Refining a minibinder against a COX assembly mitochondrial protein

The surface this minibinder covers is mostly helical, with exposed hydrophobic side chains set among many lysines and arginines. It belongs to a COX assembly mitochondrial protein from scale insects (Coccoidea), and the 79-residue binder meets it mainly through its third and fourth helices. All structures and binding outcomes described here are computed predictions, not measurements.

Target sequence: MSENSNEKPKKSRYGPHGVGNPDDLSLRKMELNILIPQYRREIVKNEKCPKEIDEYQNCVLEHGLFKASISCRSEKVALHNCLEFWNDDEELFLRAKKRYLEERSEYRRTGVSKDNREIVEQYLEDKKKEQEQNNQLS

Starting binder: SLNEEEAKALVRAAKRLIDEGDDKGAKALIRFILKLMKKDPEFRFHVADIVDDDDKVFKFFVIADEEVDRAEVLGESLQ

Structure prediction before any mutation:
Amino acid sequence: MSENSNEKPKKSRYGPHGVGNPDDLSLRKMELNILIPQYRREIVKNEKCPKEIDEYQNCVLEHGLFKASISCRSEKVALHNCLEFWNDDEELFLRAKKRYLEERSEYRRTGVSKDNREIVEQYLEDKKKEQEQNNQLS
Amino acid sequence: SLNEEEAKALVRAAKRLIDEGDDKGAKALIRFILKLMKKDPEFRFHVADIVDDDDKVFKFFVIADEEVDRAEVLGESLQ
Repeated sequence: MSENSNEKPKKSRYGPHGVGNPDDLSLRKMELNILIPQYRREIVKNEKCPKEIDEYQNCVLEHGLFKASISCRSEKVALHNCLEFWNDDEELFLRAKKRYLEERSEYRRTGVSKDNREIVEQYLEDKKKEQEQNNQLS
Repeated sequence: SLNEEEAKALVRAAKRLIDEGDDKGAKALIRFILKLMKKDPEFRFHVADIVDDDDKVFKFFVIADEEVDRAEVLGESLQ
């Protein structure tokens, strides 16, 4: 009931670009149950099961999608088992959570999405290398 | 980038399909929304805010997300 109402609203509550507080660590239901698990699945595909993915995909390419259900069954089972083993891993969940929150914080802080930021960072790095190369010649 | 009003319109359309019992249509639209969310962080956060308020819609998003991931990994068509 009696709240601190004598302070003006803090701009940090809405963040510097009006898209949220970069320092907020709280998670919404959709972030916890959909977005972070998406990040975990990418870690699994890239780090834990890349061999099984490659073997299944190569088998499908060899036999065609129509026949793959029969001809690639062992590869499909191996891939499924690998994904199943890692899908509930707590350490990978915490890594996925950290990665998601870092990306959200950076977006809230800069107003620039990860995809756009990577393009901008690559451009600036390329310009820096060109400048350093020119300076070494002088 | 899709704004908040566009996110509301898409989620409301999905909710209308769910309420009408058109589960196949609802999941198809939600799969489209999920694909947009992967490319567009502003849209992603708008959708997360909107869906958080509706448990029925949220459950459809969970199901559709699992189906999209499986189809992408296994090369299977979505139903």

The first step combines R44P/A48L/V51E/F61Y. In binder helix 3, Arg44 rests on target Leu35, while Ala48 and Val51 join Phe61 of helix 4 around target Met30. Predicted affinity falls sharply, and no reliable binding pose emerges. Proline may distort the helix and glutamate may bring charge into a hydrophobic cluster, but the four effects cannot be separated.

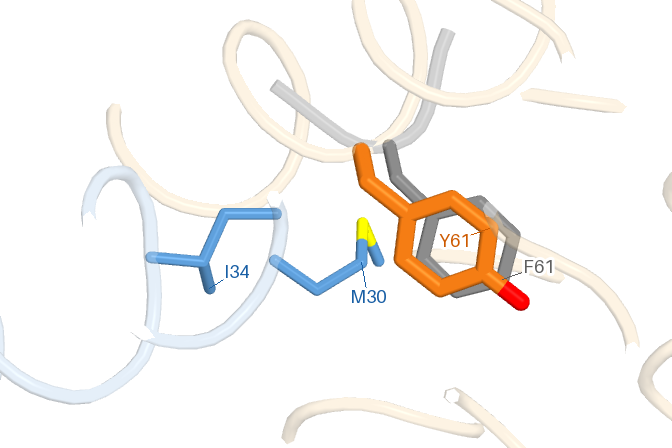
F61Y near target Met30 and Ile34, with the old side chain in gray, the new one in orange and target residues in blue. Dashes in these pictures mark polar contacts in a single prediction; some don't hold up in repeat predictions, and the text doesn't count them.

Next, A48S alone adds a hydroxyl to the alanine lying against target Met30. The design is about level by the score, so alanine stays. The serine leans on target Arg28 instead, suggesting that this position tolerates a small polar group.

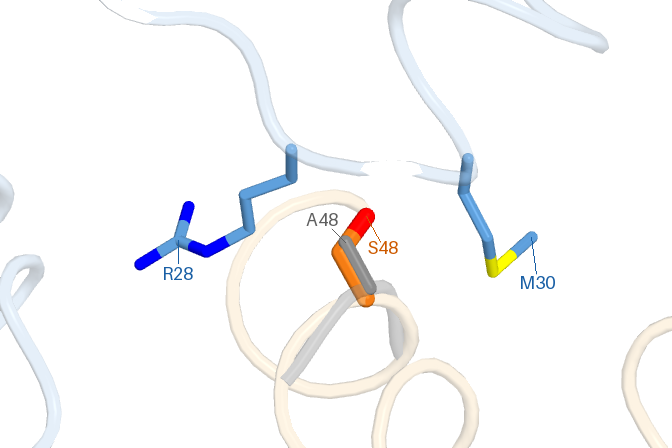
A48S with target Arg28 and Met30, the old binder overlaid on the new pose.

D65V replaces a helix 4 aspartate that touches target Ile34, hydrogen-bonds to Gln38 and forms a salt bridge with Arg41. The substitution is computed to be highly unfavorable, and the binder can no longer be placed with confidence. Valine can make neither polar interaction and is a poor helix former, either of which could contribute.

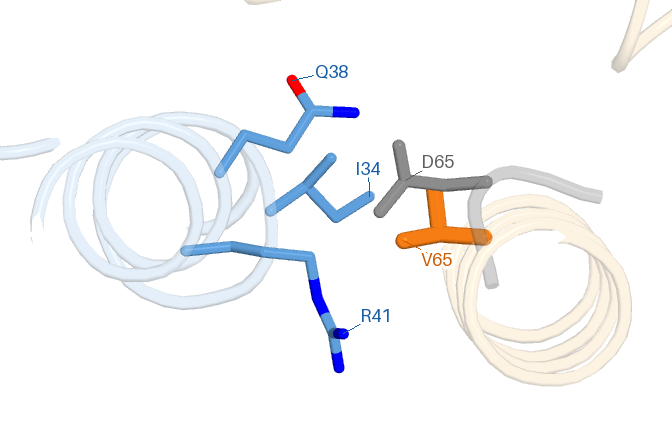
D65V with target Ile34, Gln38 and Arg41.

F45L exchanges the helix 3 ring that lies against target Tyr100, Arg104 and Tyr107. Predicted affinity rises greatly, making this the best design so far. Leucine keeps the Arg104 and Tyr107 contacts but gives up Tyr100. Elsewhere, the backbone of binder Asp52 gains a hydrogen bond to target Lys29, and binder Leu74 reaches target Leu79. A smaller hydrophobic side chain may let both helices settle better.

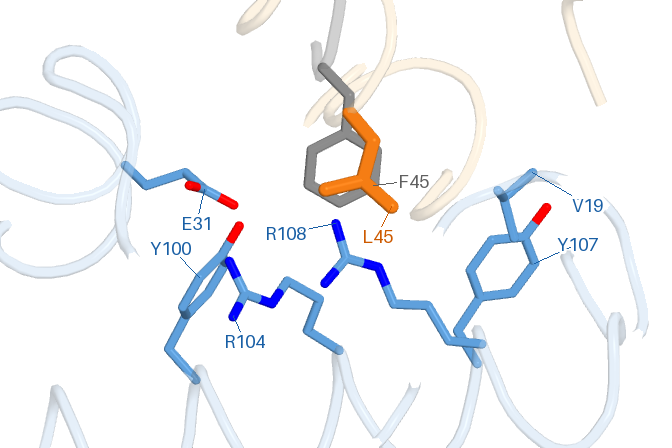
F45L amid target residues including Tyr100, Arg104 and Tyr107.

With Leu45 carried forward, R44E reverses the charge of its neighbor, which rests on target Leu35. This design is predicted to bind more weakly and is dropped. Glutamate still touches Leu35, but the binder shifts and its Asp49 stops packing against target Arg28. A target rich in positive charge evidently need not favor an acid at every position.

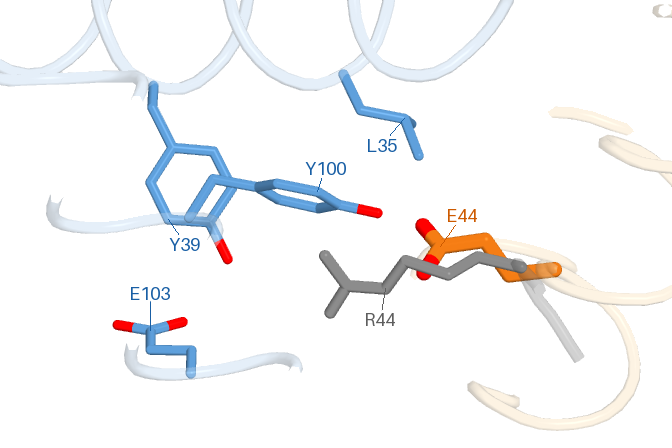
R44E with target Leu35, Tyr39, Tyr100 and Glu103.

D40Q alters a binder loop residue that only grazes target Ile119. The change is expected to hurt, so aspartate remains. Glutamine finds no lasting partner, and the contacts do little to explain the loss. Aspartate just before a helix often caps it, a role it might play for helix 3.

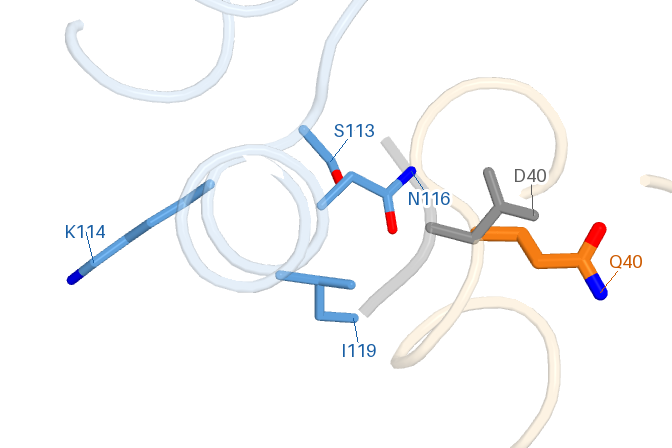
D40Q with target Ser113, Lys114, Asn116 and Ile119.

R44Q returns to the arginine on target Leu35, this time with a neutral amide. The variant is inferior by the score and is set aside. The Leu35 contact survives, but binder Phe58 loses target Met30. Since glutamine and glutamate both fall short, negative charge alone is an unlikely cause; their shorter hydrocarbon stems may cover the leucine less well.

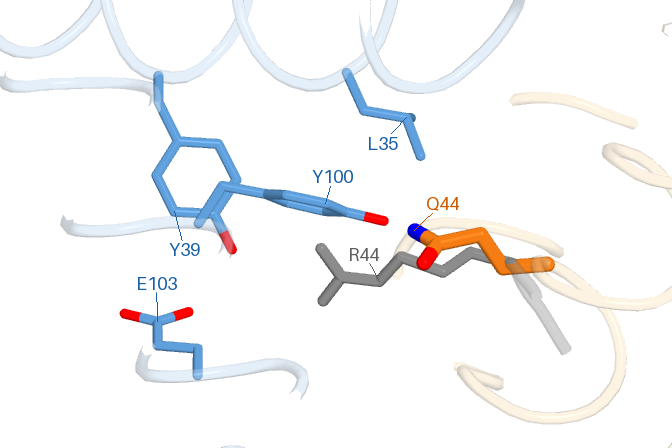
R44Q with target Leu35, Tyr39, Tyr100 and Glu103.

F58W enlarges the helix 4 ring seated against target Lys29, Met30 and Asn33. Predicted affinity falls steeply, and phenylalanine is retained. Tryptophan keeps those neighbors and adds target Ile34, so the contacts do not account for the result. The larger ring may fit awkwardly even though it touches more.

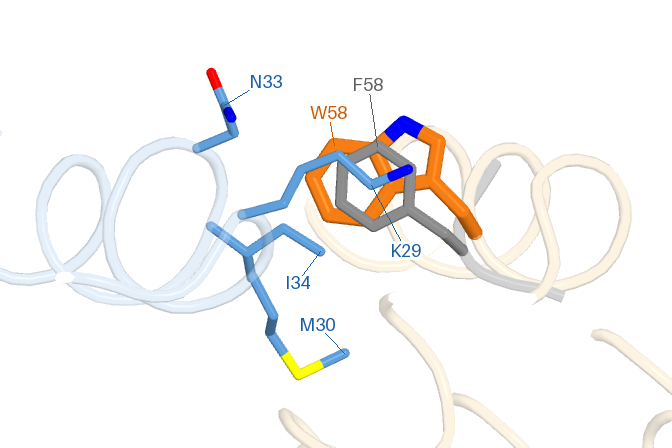
F58W with target Lys29, Met30, Asn33 and Ile34.

The next step is L34I/M37R/E42K/F61V. Binder Leu34, in helix 2, brushes target Ile34 and Gln38; binder Met37 and Phe61 flank target Met30; and binder Glu42 lies against target Val19. The set is computed to be strongly unfavorable and yields no dependable pose. Plausible causes include stripping hydrophobic cover from Met30 and adding positive charge opposite a basic surface, though neither is tested alone.

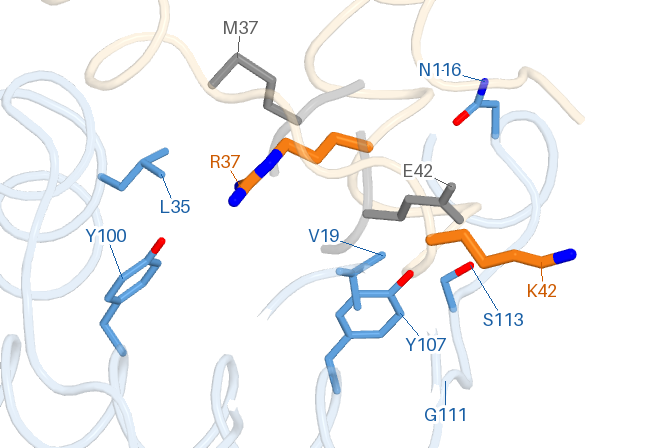
E42K and M37R overlaid on the earlier design's pose, with target residues including Val19, Leu35 and Tyr107.

In K35N/D40S/L45I/D55P, binder Lys35 has no regular partner and Asp40 skims target Ile119, whereas binder Leu45 meets target Arg104 and Tyr107, and binder Asp55 pairs with target Lys29. The variant is predicted to bind far more weakly and is discarded. The pose moves, the new isoleucine lies against target Ser12 and Val19, and the Lys29 salt bridge disappears. Proline and the beta-branched isoleucine could both be changing how the helices sit.

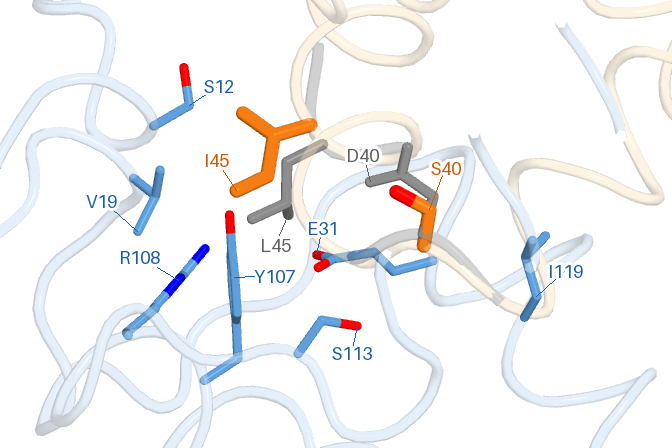
L45I and D40S with target residues including Ser12, Val19, Tyr107 and Ile119.

L74V shortens a residue late in helix 4 that contacts target Lys76 and Leu79 and hydrogen-bonds through its backbone to target Tyr56. It is expected to hurt, and leucine stays. Valine simply rests against Tyr56, without the hydrogen bond or the other contacts, which suggests that leucine's reach matters.

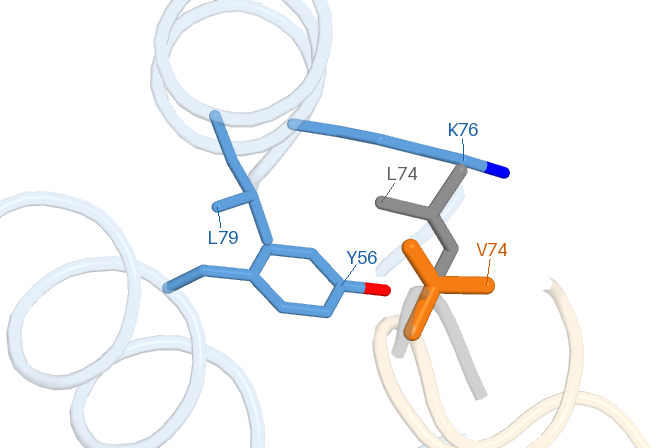
L74V with target Tyr56, Lys76 and Leu79.

P41E changes the proline at the start of helix 3, which sits against target Tyr107 and Ser113. Predicted affinity rises, and the substitution joins F45L in the best design so far. Glutamate preserves both contacts and adds a hydrogen bond to the backbone of target Lys114. That bond probably helps, and a negative charge also generally suits the first turn of a helix.

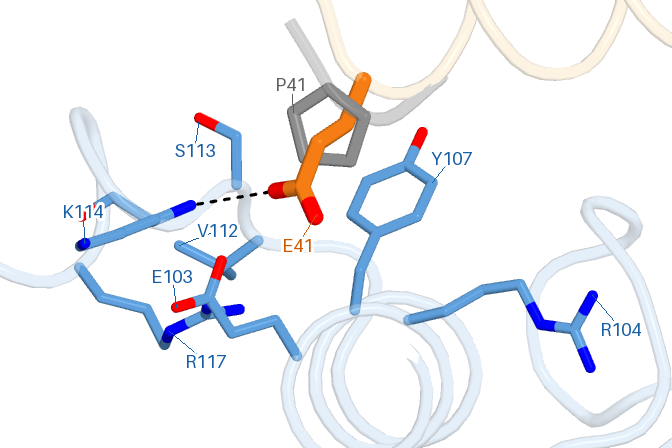
P41E with target residues including Tyr107, Ser113 and Lys114.

On this background, A48V enlarges an alanine that now touches target Arg28. Predicted affinity is essentially unchanged, and the variant is not adopted. Valine reaches target Glu31 as well as Arg28, but, as with serine, the position seems to accept the change without rewarding it.

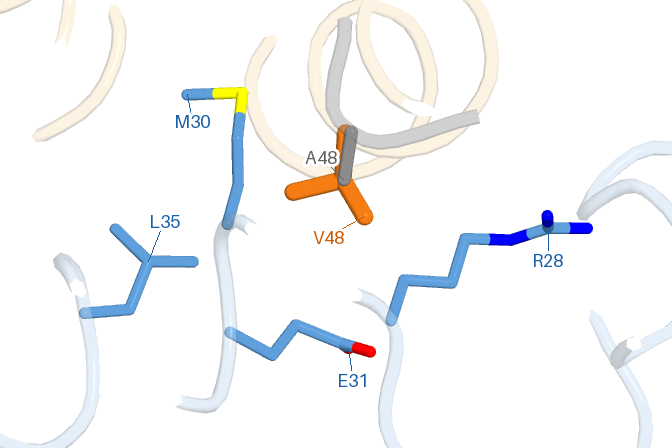
A48V with target Arg28, Met30, Glu31 and Leu35.

R44M/A48V/V62K/V68L tries that valine in company. Beforehand, binder Arg44, Ala48 and Val62 touch target Leu35, Arg28 and Ile34 respectively, and binder Val68 has no consistent contact. The combination is superior by the score and becomes the best design so far. Methionine keeps Leu35, valine again spans Arg28 and Glu31, and lysine holds Ile34 while hydrogen-bonding to the backbone of target Asn33. The new leucine finds no steady partner. The added bond and a nonpolar neighbor for Leu35 are plausible contributors, but neither is isolated.

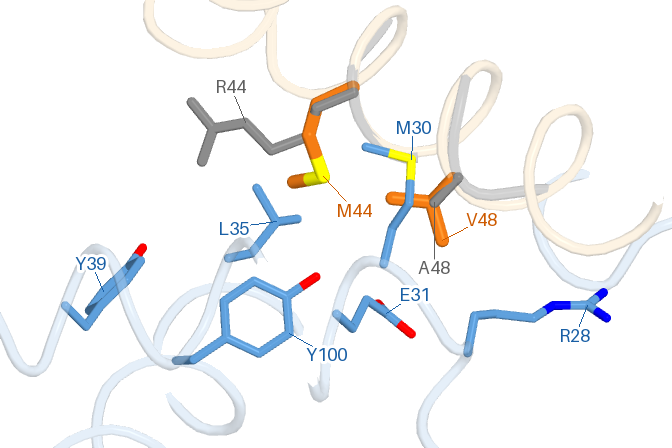
A48V and R44M with target residues including Arg28, Glu31 and Leu35.

K62L/R70E/V73A/E76I follows. Binder Lys62 engages target Asn33 and Ile34, binder Arg70 lightly touches target His80 and Glu84, binder Val73 lies on target Lys45, and binder Glu76 forms a salt bridge with target Lys76. The set is computed to be unfavorable and is not kept. Leucine retains the packing but loses the hydrogen bond, alanine only brushes the target, and the other two make no lasting contact. The lost polar links may explain part of the decline.

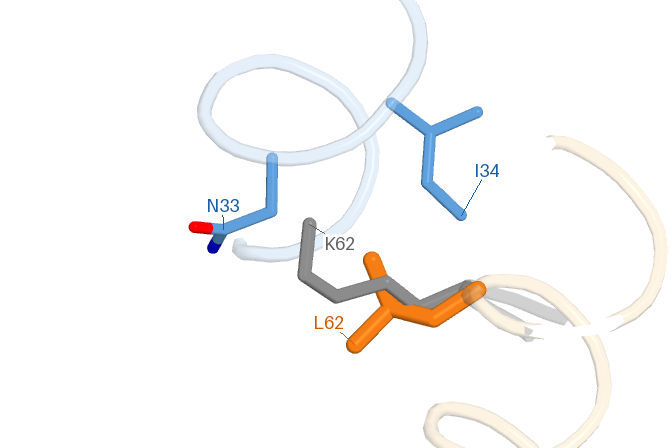
K62L with target Asn33 and Ile34.

R70M by itself removes the charge from the helix 4 residue on the fringe of target His80 and Glu84. It is expected to make little difference, so arginine remains. Methionine just grazes His80, consistent with a peripheral position.

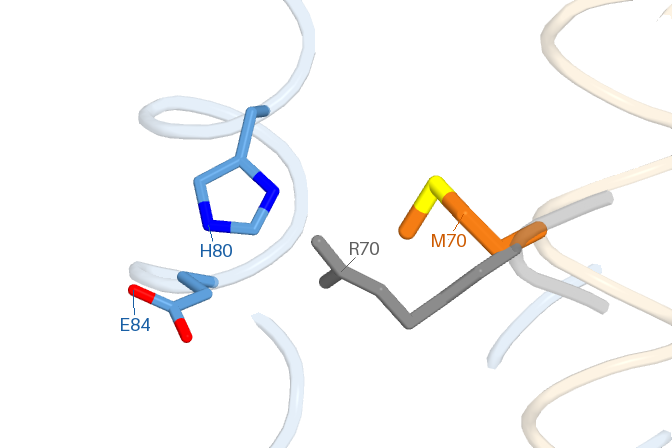
R70M with target His80 and Glu84.

The best design overall carries P41E/R44M/F45L/A48V/V62K/V68L. It is predicted to bind much more tightly than the starting binder, with a confidently modelled interface.

Final binder: SLNEEEAKALVRAAKRLIDEGDDKGAKALIRFILKLMKKDEEFMLHVVDIVDDDDKVFKFFKIADEELDRAEVLGESLQ

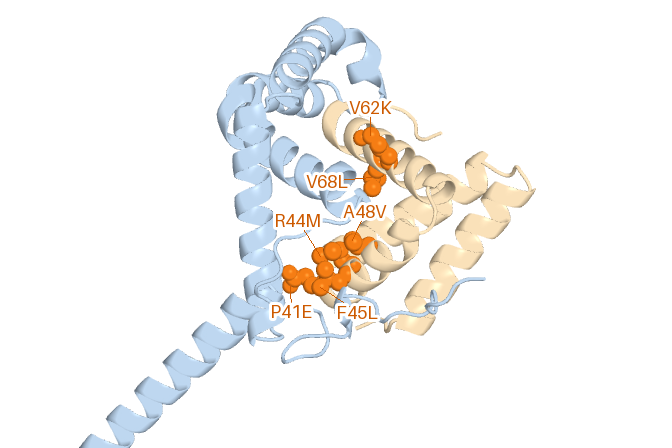
The final complex, with the target in pale blue, the binder in pale orange and side chains that differ from the start as orange spheres.

For this target, the predictions favor a hydrophobic center bordered by acids. Binder Met37, Val47, Val51, Phe58 and Phe61 surround target Met30, with phenylalanine much preferred to tryptophan at 58. Binder Asp49, Asp52, Asp53, Asp55, Asp65, Asp69 and Glu76 pair with the target's lysines and arginines. Of these, only Asp65 is tested alone, and its links to target Gln38 and Arg41 appear especially valuable.

Elsewhere on the binder, the predictions favor leucine at 45 and 74, glutamate at 41 and aspartate at 40. Position 44 seems to want a long side chain with a nonpolar stretch for target Leu35, and lysine at 62 is supported only in combinations. Positions 48 and 70 allow some variation. The changes to avoid are glutamate or glutamine at 44 and, on the weaker evidence of grouped substitutions, new prolines in the contact helices, charges in the cluster around target Met30, and loss of the acids that form salt bridges.